# Side-chain replacements in a minibinder for a ribonuclease P protein

The starting design was a helical minibinder of 94 residues, set against the ribonuclease P protein component from Chloroflexota.

Target sequence: MYSKEGNNNFISLRSKSDFTRVFEQGRTFSNGMIVLKMAPNELSSNRFGIAVSKRIGNAVIRNKTKRRLKEIVRTLQIKQGWDVVLIARPQIKLAEFTQMQTSAKDIFSKAALLVPNTDN

Starting design: DDEDDEDEEEMIAELLVKAAIKKLREIIKEKGIKSLEELMKIAKEYYEAMEKGEALKKEEAYGSAYLANVTLIEVFGEEKKEELVKATEEYLNQ

The predicted pose of the binder on its target:
């Protein structure tokens, strides 16, 4: 199934060196639920990592949180060429899906990673 | 699948600790900081400015170091905090 927007095929960050580069050289933004770390990657696409630790809850809660964040990211129009790591803060475990959507859109907006919707 | 996710999460936590240590050492060097308490106060001020969108780019890097420390405590727990504190104190005592 194609992404509805077509620009957010979810490619995972996986290598230690890529995470290290983002954490050491990248920019960081935060709000009450999410920490976003980002660095340019010189590719034509984005790569994403999502961290949800065991301290947020059991495996069910962590997997649900990770799935919700992935789904939200897929719906956003995000500038291409970035490695992005999202870190879920503990407050996220109590969030309704719509609160999580608002928080995710806010953090990507703070990071200046949203492109204008073509609907405009 | 869960075990692979736990390995990735632990890898991310370890890499965050390393990056946080590196960034805090940069702050210590640049500001001439002599204590962990002073370091955490300064880093917290940058983090708060960053949360408000008021930080300059250089200040943002310092806020990122504090945010990494806060994230380690909030998300990954006391063991990672202790690792960061130990590494920071060792550097201060050189």
């Amino acid at each position: 199934m194609y992404s509805k927007e077509g620009n957010n095929n979810f490619i995972s960050l996986r290598s230690k060196s890529d995470f290290t580069r983002v954490f050491e050289q990248g920019r960081t933004f935060s709000n009450g639920m999410i920490v976003l770390k980002m660095a340019p990657n010189e590719l034509s696409s984005n790569r994403f990592g999502i961290a949800v630790s065991k301290r947020i809850g059991n495996a069910v809660i962590r997997n649900k949180t990770k799935r919700r964040l992935k789904e939200i990211v897929r719906t956003l129009q995000i500038k291409q060429g970035w490695d992005v790591v999202l870190i879920a803060r503990p407050q996220i475990k109590l969030a309704e899906f719509t609160q999580m959507q608002t928080s995710a859109k806010d953090i990507f907006s703070k990071a200046a990673l949203l492109v204008p919707n073509t609907d405009n | 699948d869960d075990e692979d996710d736990e390995d990735e999460e632990e890898m991310i936590a370890e890499l965050l600790v390393k990056a946080a240590i590196k960034k805090l050492r940069e702050i210590i060097k640049e500001k001439g900081i002599k204590s962990l308490e002073e370091l955490m106060k300064i880093a917290k001020e940058y983090y708060e400015a960053m949360e408000k969108g008021e930080a300059l780019k250089k200040e943002e890097a310092y806020g990122s170091a504090y945010l990494a420390n806060v994230t380690l405590i909030e998300v990954f727990g006391e063991e990672k905090k202790e690792e960061l504190v130990k590494a920071t104190e060792e550097y201060l005592n050189q």

The binder's first helix laid Met11, Ile12, Leu15 and Leu16 over a patch around target Phe19 and Phe23, while its acidic residues paired with target Arg62 and Lys66. The second helix hydrogen-bonded to target Ser30 and Arg89, and the third ran from target Arg27 across Ile87 to Ser53. All structures and outcomes here come from prediction rather than measurement, and real binding may differ.

## D5E and T71K

With D5E and T71K, predicted association was disfavored relative to the starting design. The longer Glu5 lost the salt bridge that Asp5 made with target Lys66. In the third helix, Lys71 gave up threonine's contact with target Ile87, although binder Leu72 and Phe76 moved against that residue. Either loss could have mattered.

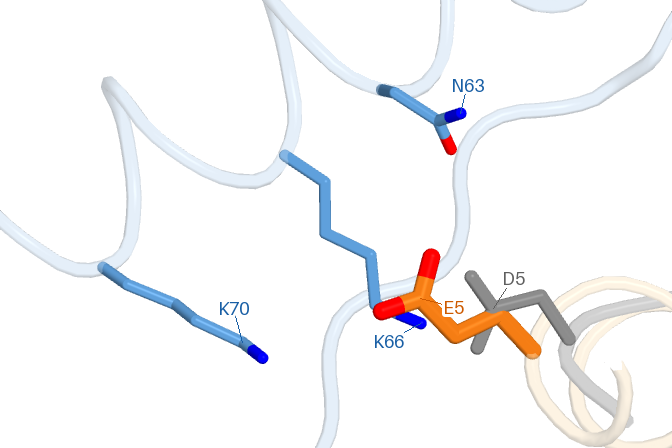
D5E near target Asn63, Lys66 and Lys70, with the old side chain gray, the new one orange and target residues blue. Only one of the repeated predictions is pictured each time, with dashes for its possible hydrogen bonds; a bond that most other predictions lack is treated as absent in the text.

## E9K and E60F

The predicted effect of E9K and E60F was strongly unfavorable, and no reliable bound arrangement emerged. Glu9 had rested against target Val52, and Glu60 had paired with target Arg27. Removing both acids and adding a lysine probably suited this basic surface poorly.

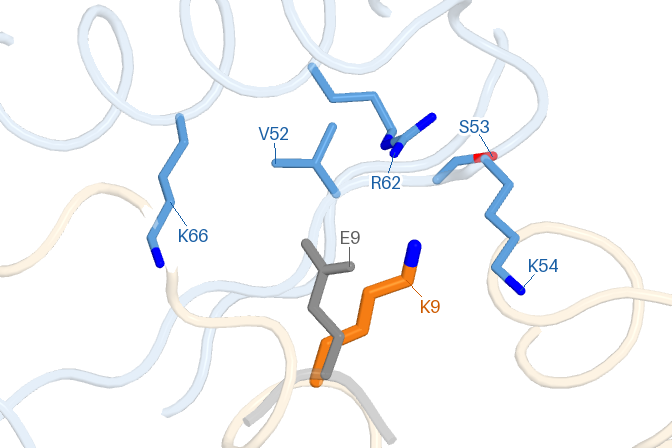
E9K with target Val52, Ser53, Lys54, Arg62 and Lys66.

## A19N and F76E

A19N and F76E left a weaker predicted binder. Ala19 had touched target Phe23 and Glu24; Asn19 kept only Phe23, adding a hydrogen bond to its backbone. Glu76 replaced a marginal phenylalanine contact with a salt bridge to target Lys54. These polar gains do not explain the decline.

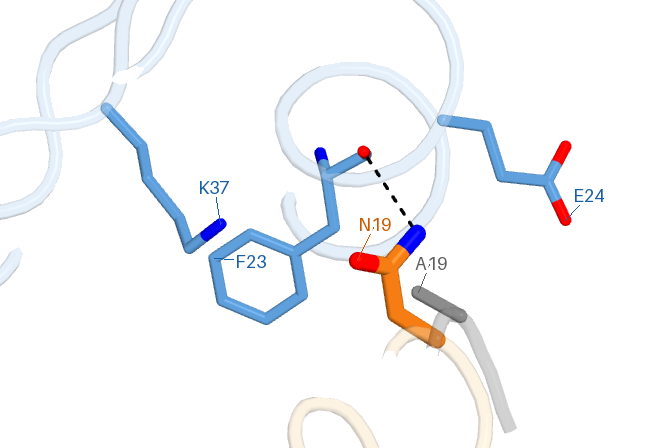
A19N with target Phe23, Glu24 and Lys37.

## D2S, L16M and F76T

For the candidate carrying D2S, L16M and F76T, modelled association was disfavored relative to the starting design. Ser2 lost the aspartate's hydrogen bond to target Asn63. Met16 retained leucine's contacts with target Phe23 and Ile87 but not Lys37, and Thr76 made no lasting contact. Small losses may have accumulated.

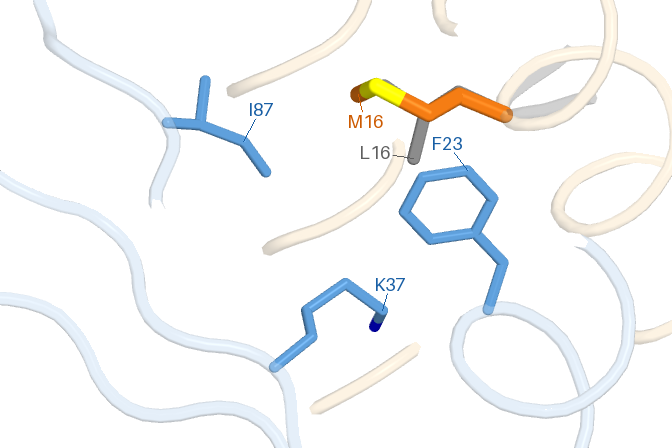
L16M with target Phe23, Lys37 and Ile87.

## E8R and I12T

E8R and I12T were computed to be unfavorable for binding. Where Glu8 had only grazed the target, Arg8 brought positive charge near target Arg14, Lys66 and Lys70. The smaller, more polar Thr12 still met target Phe19 and Phe23 but lost Ala51. Repulsion and poorer hydrophobic coverage were both plausible causes.

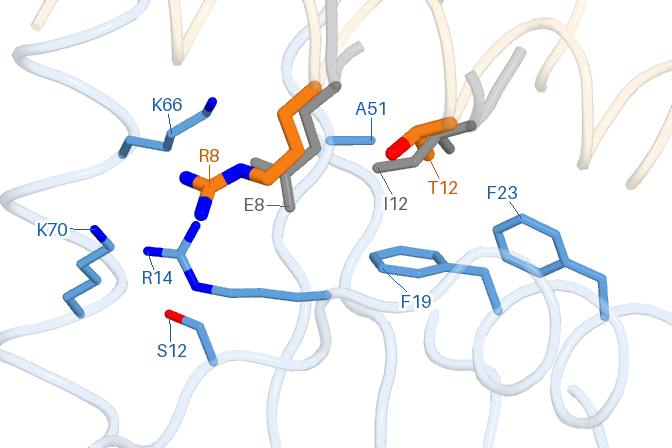
I12T and E8R with target Ser12, Arg14, Phe19, Phe23, Ala51, Lys66 and Lys70.

## E9L, A19S and E74Q

E9L, A19S and E74Q produced a stronger predicted binder, which became the best design so far. Leu9 spread across target Ala51, Val52 and Ser53, where glutamate had rested on Val52 alone. Ser19 only brushed target Phe23. Gln74 exchanged a salt bridge to target Arg89 for a hydrogen bond and stayed against Pro90. Broader nonpolar contact at position 9 may have helped, but no replacement was tested alone.

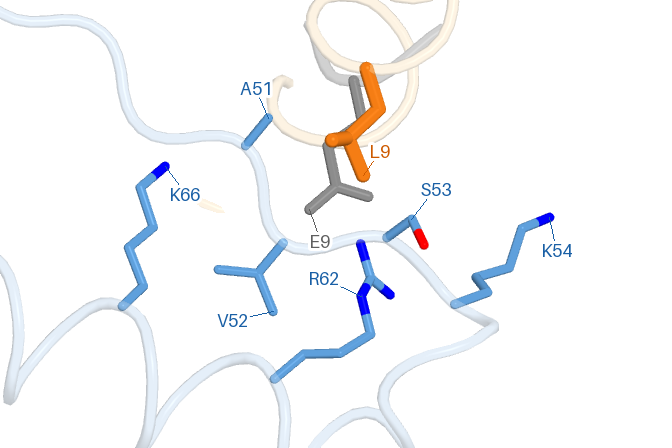
E9L with target Ala51, Val52, Ser53, Lys54, Arg62 and Lys66.

## M11Q and S19R

With M11Q and S19R, predicted association was heavily disfavored relative to the best design so far, and the binder could not be placed with confidence. Met11 had covered target Lys16 and Phe19, a role for which polar glutamine is presumably less suited. Arg19 also introduced bulk and charge where a small serine had sat beside target Phe23.

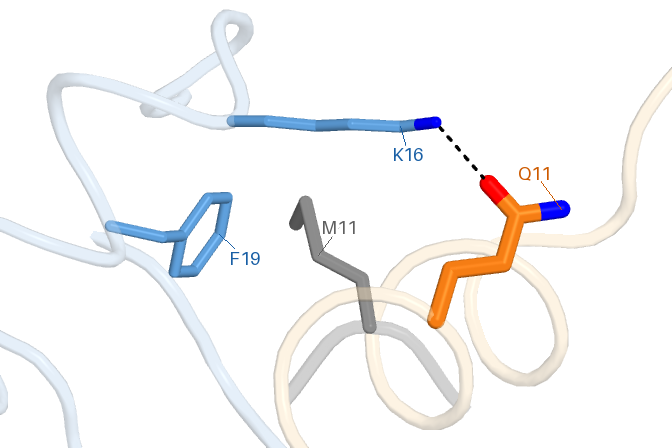
M11Q with target Lys16 and Phe19.

## L9R, L67F and V75Q

The modelled effect of L9R, L67F and V75Q was strongly unfavorable, and the binder shifted on the target. Arg9 left leucine's patch and lay near the like charges of target Lys54 and Arg62. Phe67 lost leucine's contacts with target Ser30 and Val35. Gln75 hydrogen-bonded to target Ser53 and the Ala88 backbone, but gave up valine's contact with Ile87. The new bonds apparently could not offset the rest.

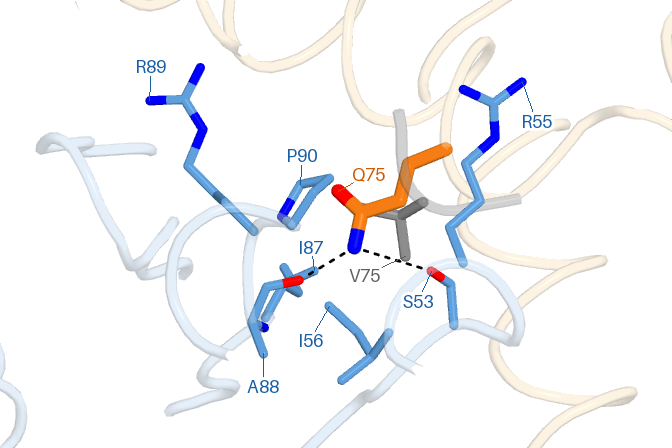
V75Q with target Ser53, Arg55, Ile56, Ile87, Ala88, Arg89 and Pro90.

## L9E and G77D

L9E and G77D left a much weaker predicted binder, again in a shifted position. The restored Glu9 paired with target Arg62 and kept Val52, but lost Ala51 and Ser53. Loop residue Gly77 had skimmed target Arg55, whereas Asp77 found no stable partner. The result was consistent with a preference for leucine at position 9, although losing a flexible glycine may also have hurt.

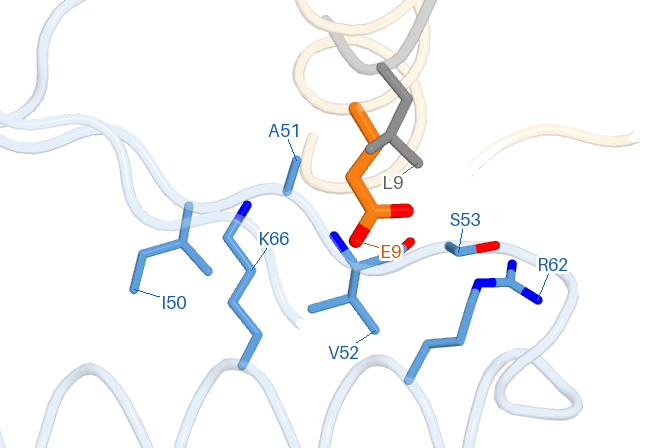
L9E with target Ile50, Ala51, Val52, Ser53, Arg62 and Lys66.

## D1S and L24R

For the candidate carrying D1S and L24R, computed association was favored over the best design so far, and both replacements were retained. Neither position touched the target consistently before or after, so direct contacts do not explain the gain. Elsewhere, binder Met50 settled against target Thr28, Glu60 against Arg27, and Glu51 gained a backbone hydrogen bond with Lys110.

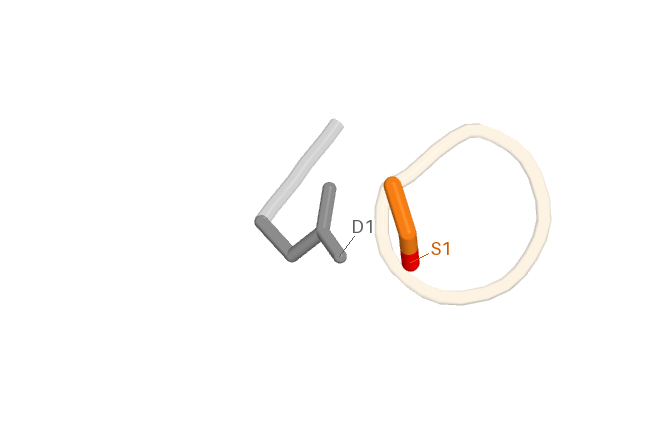
D1S, with no target residue close enough to be drawn.

## M50R and E51H

M50R and E51H were predicted to be strongly unfavorable, yielding no dependable complex. Met50 had lain against target Thr28, while Glu51 had hydrogen-bonded to target Ser30 and paired with Arg89. Histidine cannot supply that negative charge, and arginine added a positive one, which probably undermined the second helix's attachment.

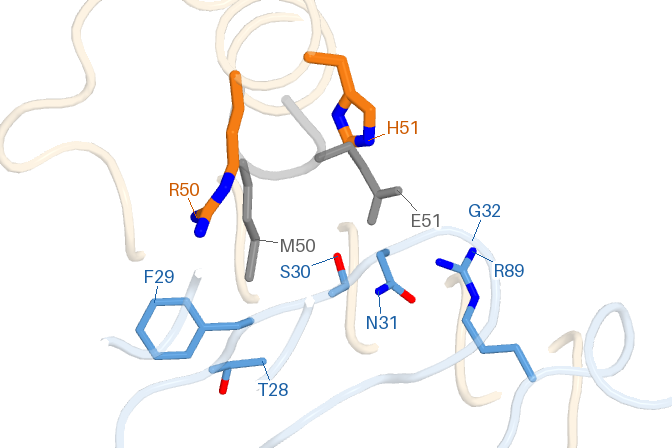
E51H and M50R laid onto the earlier design's pose, with target Thr28, Phe29, Ser30, Asn31, Gly32 and Arg89.

## E6I and Y47F

E6I and Y47F gave a weaker binder in the model. Glu6 had by now paired with target Lys54, a salt bridge that isoleucine could not make. Phe47 lacked the tyrosine hydroxyl and lost the hydrogen bond to target Arg89. Each replacement thus removed a polar partner for a basic residue, a likely cost.

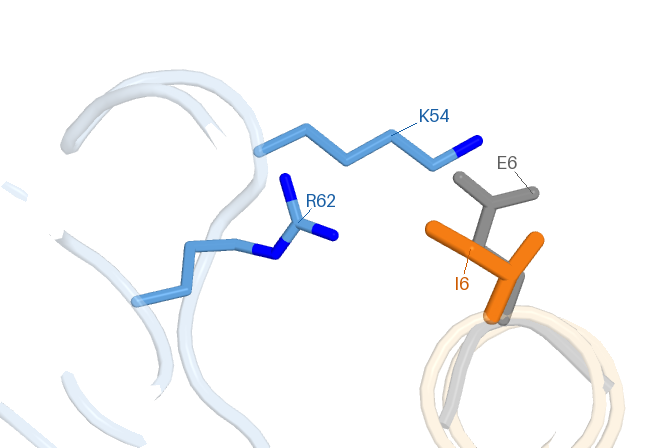
E6I with target Lys54 and Arg62.

## E8Q, E60L and Q74K

With E8Q, E60L and Q74K, predicted association was heavily disfavored relative to the best design so far. Gln8 preserved glutamate's contact with target Phe19. Leu60, however, lost the salt bridge to target Arg27 and the hydrogen bond to the Thr28 backbone. Lys74 lost glutamine's hydrogen bonds with target Arg55 and Arg89 and its contact with Pro90. Positions 60 and 74 were therefore the likelier sources of the decline.

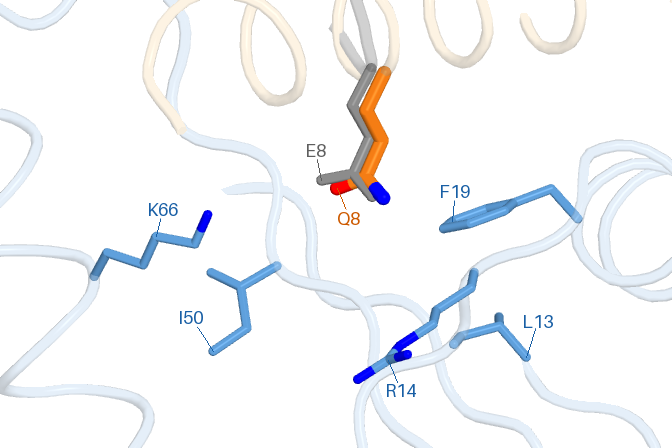
E8Q with target Leu13, Arg14, Phe19, Ile50 and Lys66.

## E6Y and E60Y

The computed effect of E6Y and E60Y was strongly unfavorable. Tyr6 still leaned on target Lys54, but without a salt bridge. Tyr60 met target Phe29 in place of glutamate's bonds to Arg27 and Thr28. Aromatic contact seemed a poor substitute for charge pairing.

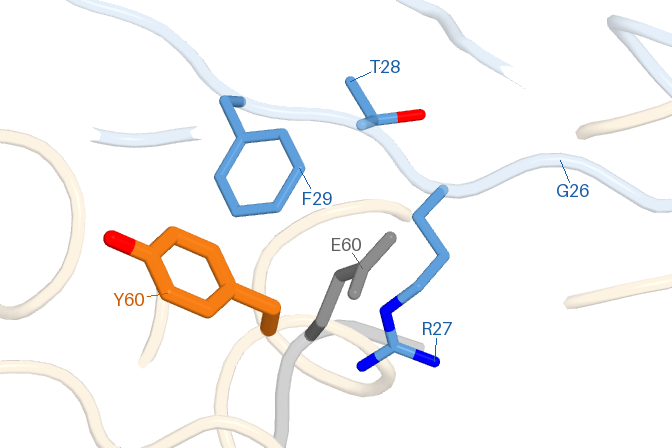
E60Y with target Gly26, Arg27, Thr28 and Phe29.

## E6D and L67T

E6D and L67T left a weaker predicted binder. The shorter Asp6 kept the salt bridge to target Lys54 but lost glutamate's snug contact with it. Thr67 no longer reached target Ser30 and Val35 as leucine had. Charge was conserved, which suggested that side-chain reach mattered too.

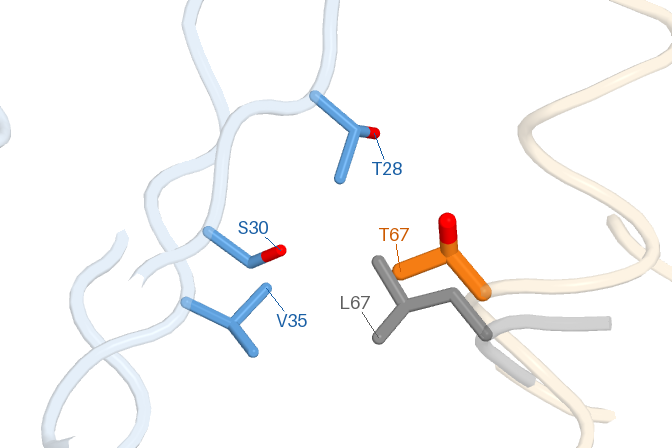
L67T with target Thr28, Ser30 and Val35.

## L15V and A49K

For the candidate carrying L15V and A49K, predicted association was strongly favored over the best design so far, and both replacements were kept. Val15 retained leucine's contacts with target Phe19, Thr20 and Phe23 and added Lys16. Position 49 made no lasting contact as either residue. Binder Glu8 and Lys22 gained salt bridges to target Lys66 and Glu24, respectively, and binder Lys23 bonded to the Phe23 backbone. The compact valine may have let the first helix seat better, though its contribution was not isolated.

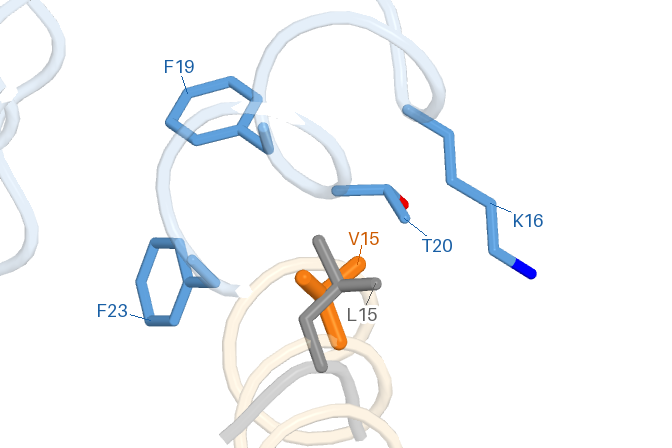
L15V with target Lys16, Phe19, Thr20 and Phe23.

## The final design

The best design overall carried D1S, E9L, L15V, A19S, L24R, A49K and E74Q. Its interface was modelled with confidence, and its predicted binding far exceeded that of the start.

Final design: SDEDDEDELEMIAEVLVKSAIKKRREIIKEKGIKSLEELMKIAKEYYEKMEKGEALKKEEAYGSAYLANVTLIQVFGEEKKEELVKATEEYLNQ

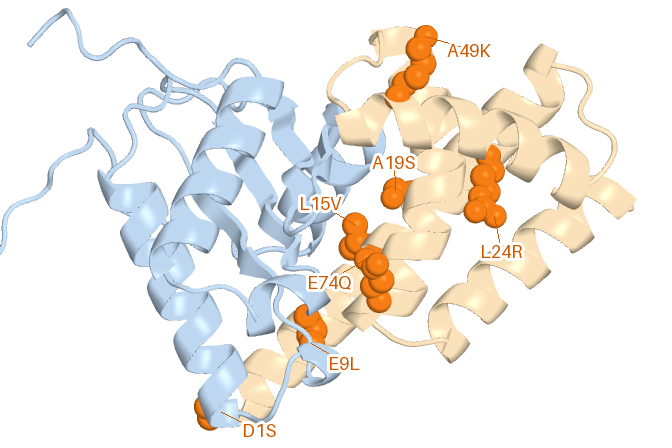
The final complex, with the target pale blue, the binder pale orange and side chains that differ from the start as orange spheres.

## What this target wants from a binder

The predictions favor a nonpolar core bordered by acidic and hydrogen-bonding groups, although every preference is inferred from combined replacements. Binder Met11, Ile12, Val15 and Leu16 cover the patch around target Phe19 and Phe23, with a small residue at position 19. Leu9 suits target Ala51 through Ser53, Leu67 fits Ser30 and Val35, and Thr71 and Val75 meet Ile87.

Around this core, the predictions favor binder Asp5 and Glu8 near target Lys66, Glu6 at Lys54, and Glu60 at Arg27. Target Arg89 is served by binder Tyr47, Glu51 and Gln74. They disfavor positive charge at binder positions 8, 9 and 74, hydrophobic or aromatic substitutes for Glu6 and Glu60, and polar residues at positions 11 and 12. An added salt bridge or hydrogen bond is no assurance of better predicted binding, particularly when it comes at the expense of close nonpolar contact.